# Designing a minibinder for SsrA-binding protein

The target is SsrA-binding protein from an unclassified Candidatus Gracilibacteria bacterium, possibly a single domain of it.

Target sequence: MNKDKYTMLVAKNKKAYFDYDIIDSWEAGIELKGYEVKSIRGKQVNLKGSYVIFSGEDIYVKGMHISAYKVLANKKSILVERERKLFLHKKTISFLKQKTKESGFSLIPLEIYFKGNLIKVKIALVKGRKNYQKKQVLKERSMDRDAKMAMKKYL

The starting minibinder, 87 residues long: SVIDLLIELIDLADELGLEITLLQADWDEDDVLHIRIRIDPVLSDAEAEEKYFAVSAKDLSEEEFEEAFREKGNEAVEEALEAIEAQ

The target site includes a helix bearing Gly34, Val37, Lys38 and Arg41, the loop from Glu31 to Lys33, and the strands and loop from Phe114 to Lys120. The binder meets it mainly through its first helix and first strand.

All structures here are computed, so every effect on binding is a prediction rather than a measurement. Each trial mutates the template, meaning the best binder so far. Residues belong to the binder unless marked as the target's.

## Trial 1: valine 2 to proline, aspartate 14 to glutamate

Problem: In the first helix, Val2 rests against target Asn117 and Asp14 forms a salt bridge with target Lys38. Judge the Pro2/Glu14 variant: does binding drop?

Solution: No, predicted binding climbs, and this becomes the template. Both contacts persist, and Ser1 also meets target Asn117. Proline may suit the helix's start, or glutamate's longer reach may help.

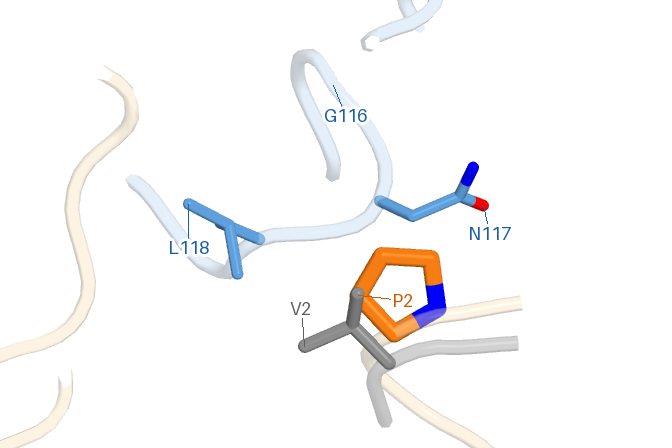
Valine 2 to proline near target Gly116, Asn117 and Leu118, with the old side chain gray, the new one orange and target residues blue. Each close-up shows one of several predicted models, with close polar atoms joined by dashes; the discussion ignores those that don't recur across predictions.

## Trial 2: glutamate 14 to arginine, leucine 22 to alanine

Problem: Glu14 pairs with target Lys38, while Leu22, in the first strand, shares a backbone hydrogen bond with target Leu32. Would these mutations disrupt binding?

Solution: Yes, predicted binding is severely disrupted, so the template stands. The binder shifts, Arg14 only grazes target Lys70, Val71 and Leu72, and Ala22 lies against target Glu31. Charge reversal and a less well supported strand could both contribute.

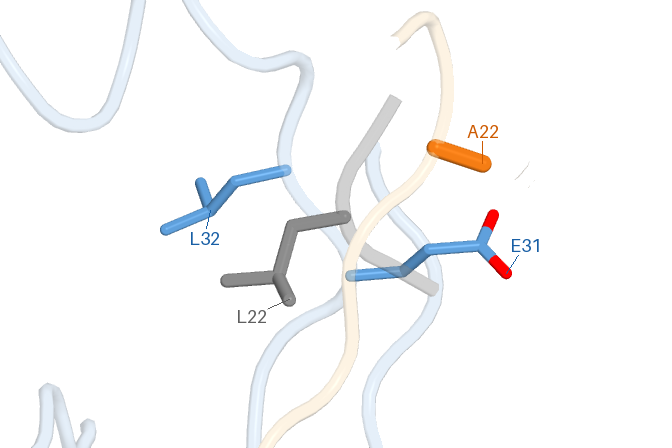
Leucine 22 to alanine near target Glu31 and Leu32, with the old binder laid onto the new pose.

## Trial 3: isoleucine 10 to tyrosine, tryptophan 27 to proline, alanine 57 to valine

Problem: Ile10 sits against target Gly34 and Val37. Trp27 touches target Lys3 and Leu118 and hydrogen-bonds to the backbone of target Gly116, while loop residue Ala57 brushes target Met1. Which way does binding move, if at all?

Solution: Sharply downward in the prediction, and the variant is dropped. It cannot be placed reliably, so its contacts are unknown. Tyrosine may crowd the target helix, and proline may distort the binder's strand.

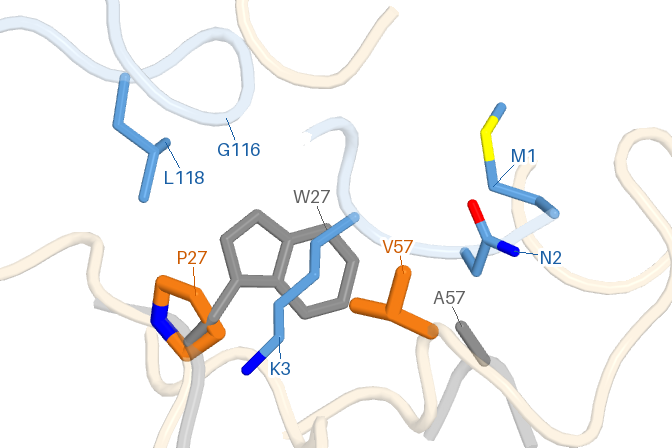
Tryptophan 27 to proline and alanine 57 to valine, laid onto the earlier pose near target Met1, Lys3, Gly116 and Leu118.

## Trial 4: leucine 23 to phenylalanine, glutamate 62 to valine

Problem: Strand residue Leu23 leans on target Glu31, and Glu62, in the second helix, skims target Met1. After these mutations, does the binder attach better?

Solution: No, it is predicted to attach less well, and neither is kept. Phe23 still meets target Glu31, while Val62 has no lasting contact. Glu19 gains a salt bridge to target Lys76 and Thr21 a hydrogen bond to target Lys33, so the contacts do not explain the decline.

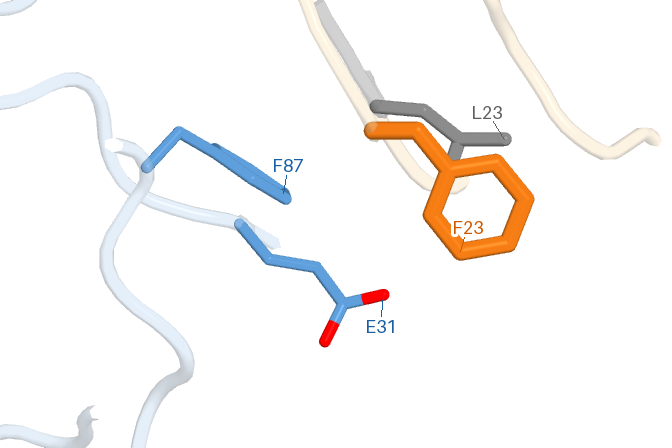
Leucine 23 to phenylalanine beside target Glu31 and Phe87.

## Trial 5: glutamate 19 to tryptophan, leucine 23 to asparagine

Problem: On the first strand, Glu19 scarcely reaches target Lys33 and Tyr35, and Leu23 contacts target Glu31. Do these mutations weaken or strengthen the grip?

Solution: They weaken the modelled grip and are discarded. Trp19 settles against target Tyr35 and Leu72, but Asn23 only brushes target Glu31 and Phe87. Lost packing at position 23 may outweigh what tryptophan adds.

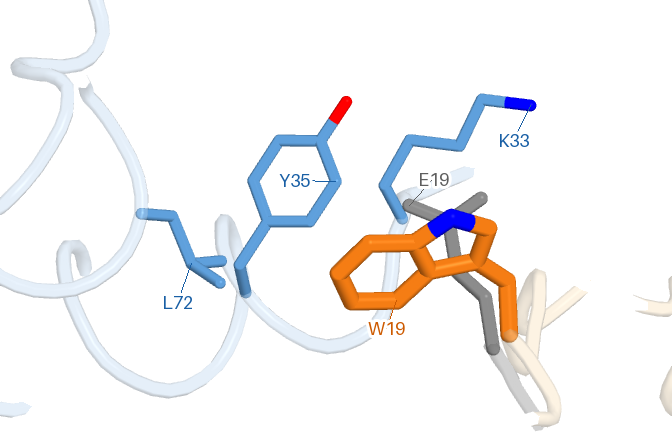
Glutamate 19 to tryptophan near target Lys33, Tyr35 and Leu72.

## Trial 6: isoleucine 3 to alanine, threonine 21 to serine, aspartate 26 to glutamate

Problem: Ile3 nestles among target Val37, Arg41, Phe114 and Ile119. Thr21 touches target Glu31 and Lys33, and Asp26 pairs with target Lys120. Judge this variant: does binding drop?

Solution: Yes, predicted binding drops steeply, and the template stays. No dependable arrangement emerges. Alanine probably leaves a largely hydrophobic pocket underfilled, though the strand mutations may also matter.

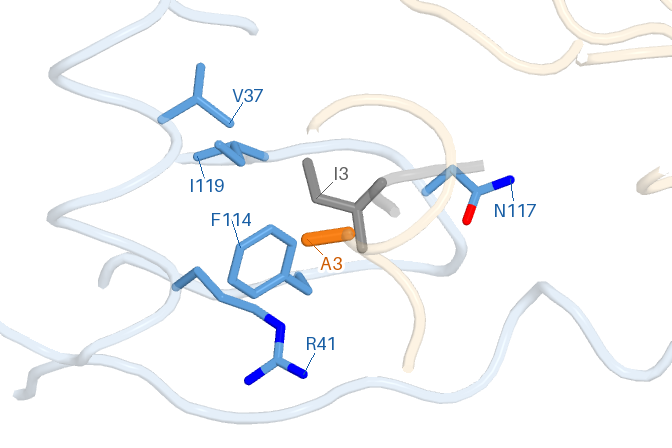
Isoleucine 3 to alanine among target Val37, Arg41, Phe114 and Ile119.

## Trial 7: glutamate 19 to serine, isoleucine 20 to tyrosine

Problem: Glu19 grazes target Lys33 and Tyr35, and Ile20 makes a backbone hydrogen bond with target Gly34. Would Ser19 and Tyr20 disrupt binding?

Solution: Yes, computed binding suffers, so both are left behind. Tyr20 retains the backbone bond, but Ser19 finds no steady partner and Ile3 loses target Val37. The bulky ring may disturb how the helix seats.

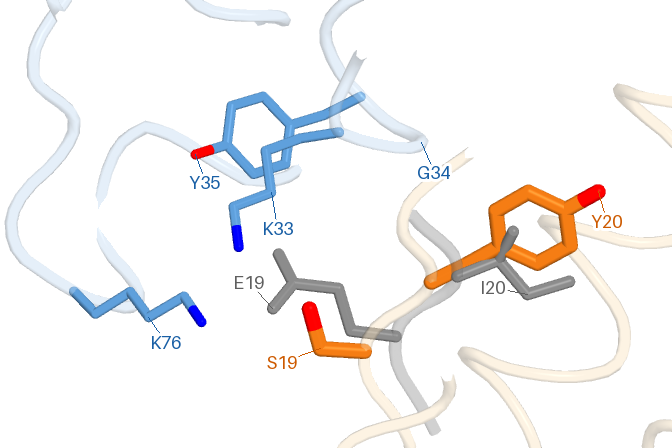
Isoleucine 20 to tyrosine and glutamate 19 to serine near target Lys33, Gly34, Tyr35 and Lys76.

## Trial 8: leucine 23 to lysine, alanine 57 to glutamate

Problem: Leu23 lies against target Glu31, and Ala57 lightly touches target Met1. For the Lys23/Glu57 variant, what is the direction of any change?

Solution: Upward: predicted binding improves, giving a new template. Lys23 keeps the packing and adds a salt bridge to target Glu31, while Glu57 meets target Met1 and pairs with target Lys3. Unlike phenylalanine or asparagine, lysine offers both a long carbon chain and a complementary charge, though either mutation could explain the gain.

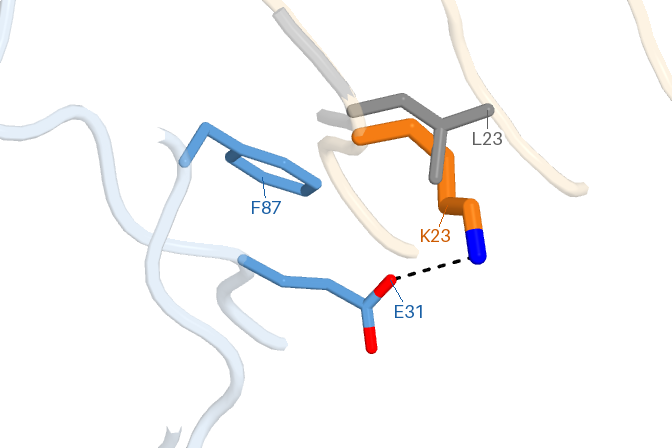
Leucine 23 to lysine beside target Glu31 and Phe87.

## Trial 9: aspartate 4 to glutamate, isoleucine 7 to glutamate

Problem: In the first helix, Asp4 pairs with target Arg41, and Ile7 covers target Val37, Lys38 and Arg41. With two glutamates here, does the binder attach better?

Solution: No, it is expected to attach far less well, and the template is unchanged. Both glutamates form salt bridges with target Arg41, but position 7 loses target Val37. An extra ion pair probably cannot repay burying a charge where isoleucine fits.

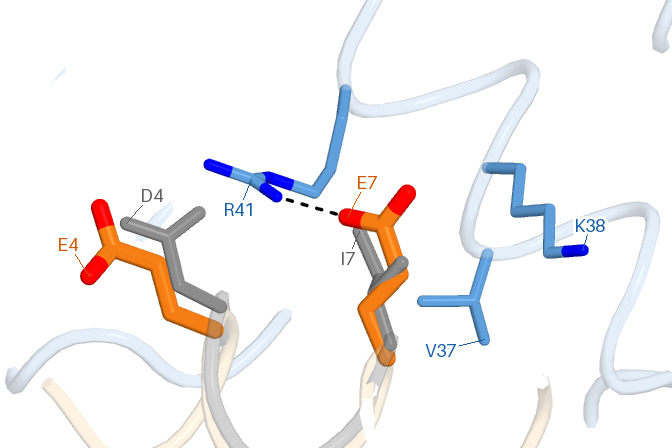
Isoleucine 7 to glutamate and aspartate 4 to glutamate near target Val37, Lys38 and Arg41.

## Trial 10: leucine 12 to tyrosine, glutamine 24 to asparagine, phenylalanine 65 to valine

Problem: Helix residues Leu12 and Phe65 and strand residue Gln24 all lack steady target contacts. Does replacing them weaken or strengthen the grip?

Solution: It strengthens the predicted grip, and all three mutations enter the template. The binder shifts: Asn24 reaches target Phe87, Pro2 gains target Tyr6 and Gly116, and Ile3 gains target Leu118, although Lys23 loses its salt bridge. Tyr12 and Val65 remain off the interface, so any contribution is presumably indirect, through the binder's own packing.

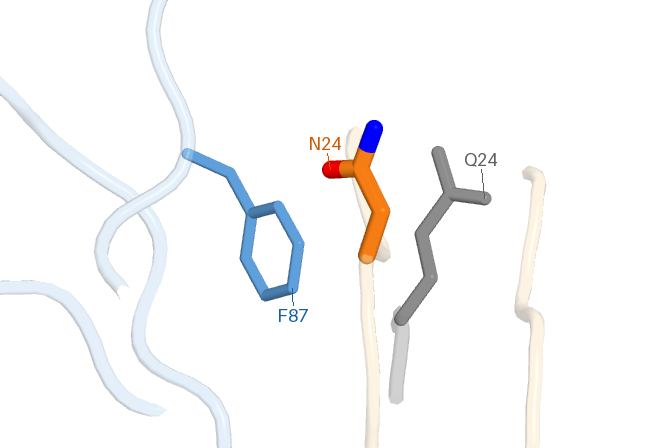
Glutamine 24 to asparagine beside target Phe87.

## Trial 11: isoleucine 10 to glycine, asparagine 24 to phenylalanine

Problem: Ile10 covers target Gly34 and Val37, and Asn24 touches target Phe87. Judge the Gly10/Phe24 variant: does binding drop?

Solution: Yes, modelled binding drops heavily, and the variant is set aside. Its placement is uncertain. Glycine removes packing and may loosen the helix. Together with the tyrosine trial, this suggests position 10 needs a mid-sized side chain, though neither trial isolates it.

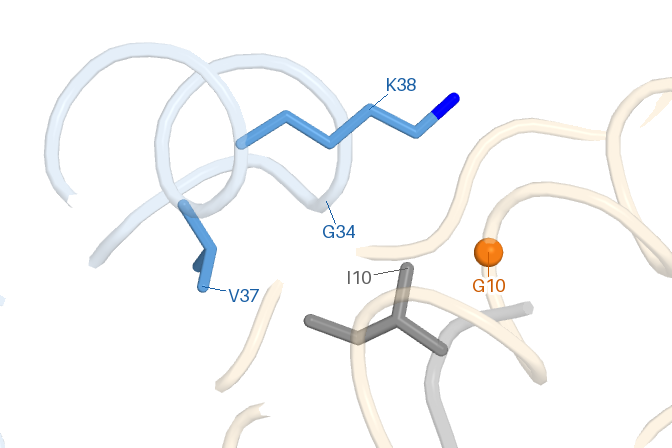
Isoleucine 10 to glycine near target Gly34, Val37 and Lys38.

## Trial 12: proline 2 to glutamate, isoleucine 3 to leucine

Problem: Pro2 touches target Tyr6, Gly116 and Asn117, while Ile3 contacts target Arg41, Phe114 and Asn117 through Ile119. Would these mutations disrupt binding?

Solution: No, predicted binding looks about the same, and the template is retained. Glu2 makes no lasting contact, while Leu3 keeps every partner except target Leu118. The pocket seems to accept a similar-sized hydrophobic residue, and proline's contacts appear dispensable.

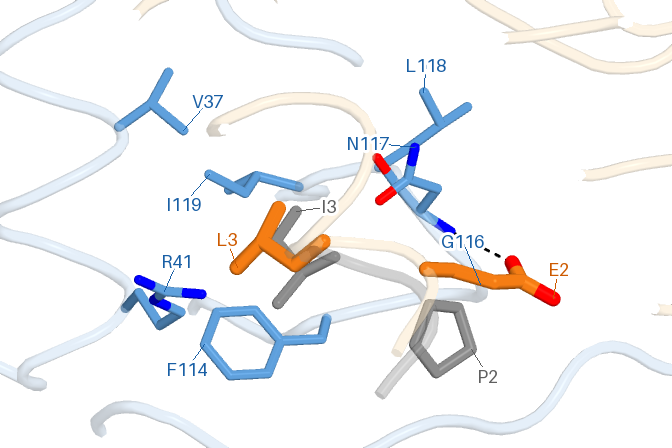
Isoleucine 3 to leucine and proline 2 to glutamate near target Arg41, Phe114, Asn117 and Ile119.

## Trial 13: serine 1 to tryptophan, isoleucine 3 to tryptophan

Problem: Terminal Ser1 now has no steady partner, and Ile3 fills the pocket beside target Phe114 and Ile119. Which way, if any, do two tryptophans move binding?

Solution: Downward: computed binding deteriorates greatly, and neither is adopted. Trp1 stays free. Trp3 touches target Met8, Phe114 and Asn117 but gives up target Arg41, Leu118 and Ile119, suggesting it is too large for the pocket.

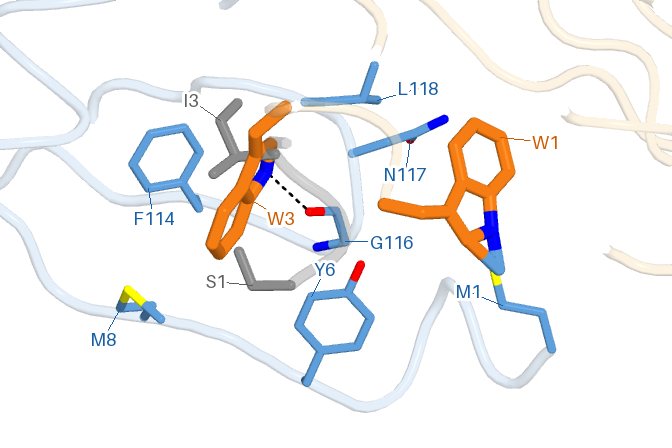
Isoleucine 3 to tryptophan and serine 1 to tryptophan near target Tyr6, Met8, Phe114 and Asn117.

## Trial 14: aspartate 26 to tyrosine, aspartate 59 to alanine

Problem: Asp26 pairs with target Lys120 but sits near the like-charged target Glu27. Loop residue Asp59 has no regular contact. After these mutations, does the binder attach better?

Solution: No, predicted attachment is much poorer, and the template holds. Tyr26 merely skims target Leu118, and the binder shifts, costing Pro2 and Ile3 contacts. The lost salt bridge likely anchors this end of the strand.

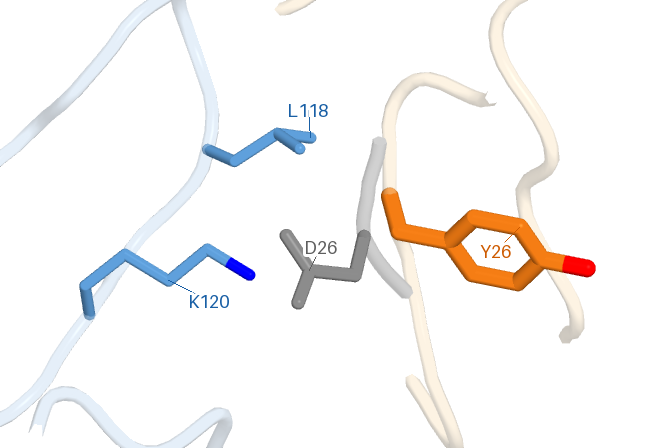
Aspartate 26 to tyrosine near target Leu118 and Lys120.

## Trial 15: isoleucine 7 to tryptophan, leucine 22 to valine

Problem: Ile7 rests on target Val37, Lys38 and Arg41, and Leu22 bonds backbone to backbone with target Leu32. Do these mutations weaken or strengthen the grip?

Solution: They greatly weaken the predicted grip and are rejected. No trustworthy binding position is found. Tryptophan may wedge the helices apart, and valine, like alanine earlier, may support the strand less well than leucine.

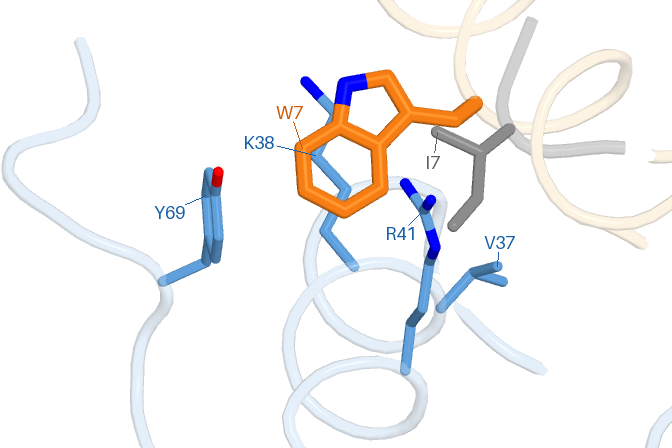
Isoleucine 7 to tryptophan near target Val37, Lys38, Arg41 and Tyr69.

## Trial 16: isoleucine 3 to leucine, glutamate 14 to lysine, glutamate 57 to asparagine

Problem: Ile3 occupies the pocket by target Phe114, Glu14 pairs with target Lys38, and Glu57 now pairs with target Lys5. Judge this variant: does binding drop?

Solution: Yes, predicted binding falls sharply, and the template remains. Both salt bridges vanish, Lys14 faces the like charge of target Lys38, and Asp31 also loses target Lys5. Since Leu3 is tolerated in trial 12, the charge changes are the likelier cause.

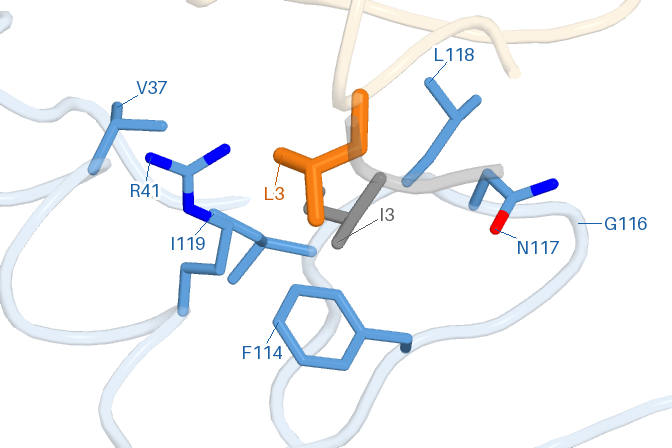
Isoleucine 3 to leucine among target Val37, Arg41, Phe114 and Asn117.

## The final design and what the target wants

The best design comes from trial 10 and is predicted to bind far better than the start. It carries Pro2, Tyr12, Glu14, Lys23, Asn24, Glu57 and Val65.

Final sequence: SPIDLLIELIDYAEELGLEITLKNADWDEDDVLHIRIRIDPVLSDAEAEEKYFAVSEKDLSEEEVEEAFREKGNEAVEEALEAIEAQ

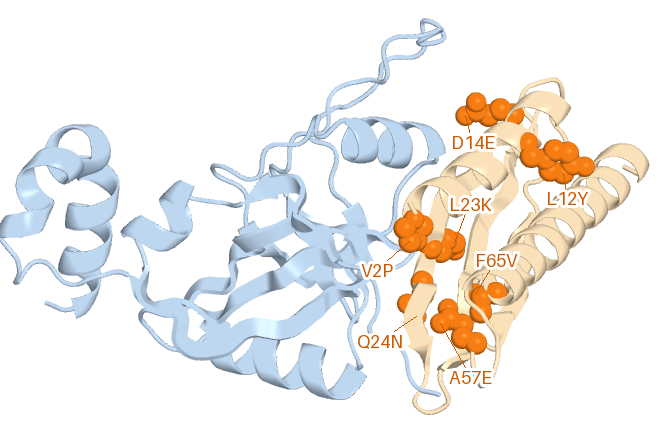
The final complex, with the target pale blue, the binder pale orange and side chains that differ from the start as orange spheres.

Because every trial combines mutations, preferences at single positions are inferences. The predictions favor mid-sized hydrophobic side chains along the first helix: isoleucine or leucine at position 3, beside target Phe114, and isoleucine at 7 and 10, over target Val37. They also favor acidic residues facing the target's positive charges: position 4 for target Arg41, 11 and 14 for target Lys38, 26 for target Lys120, and 31 and 57 for target Lys5.

Along the strand, the favored design keeps backbone bonds from Ile20 and Leu22 to target Gly34 and Leu32, with Lys23 against target Glu31 and Asn24 against target Phe87. The predictions argue against very small or bulky aromatic residues on the helix's hydrophobic face, a charge at 7, a positive residue at 14, loss of the acid at 26, and proline at 27.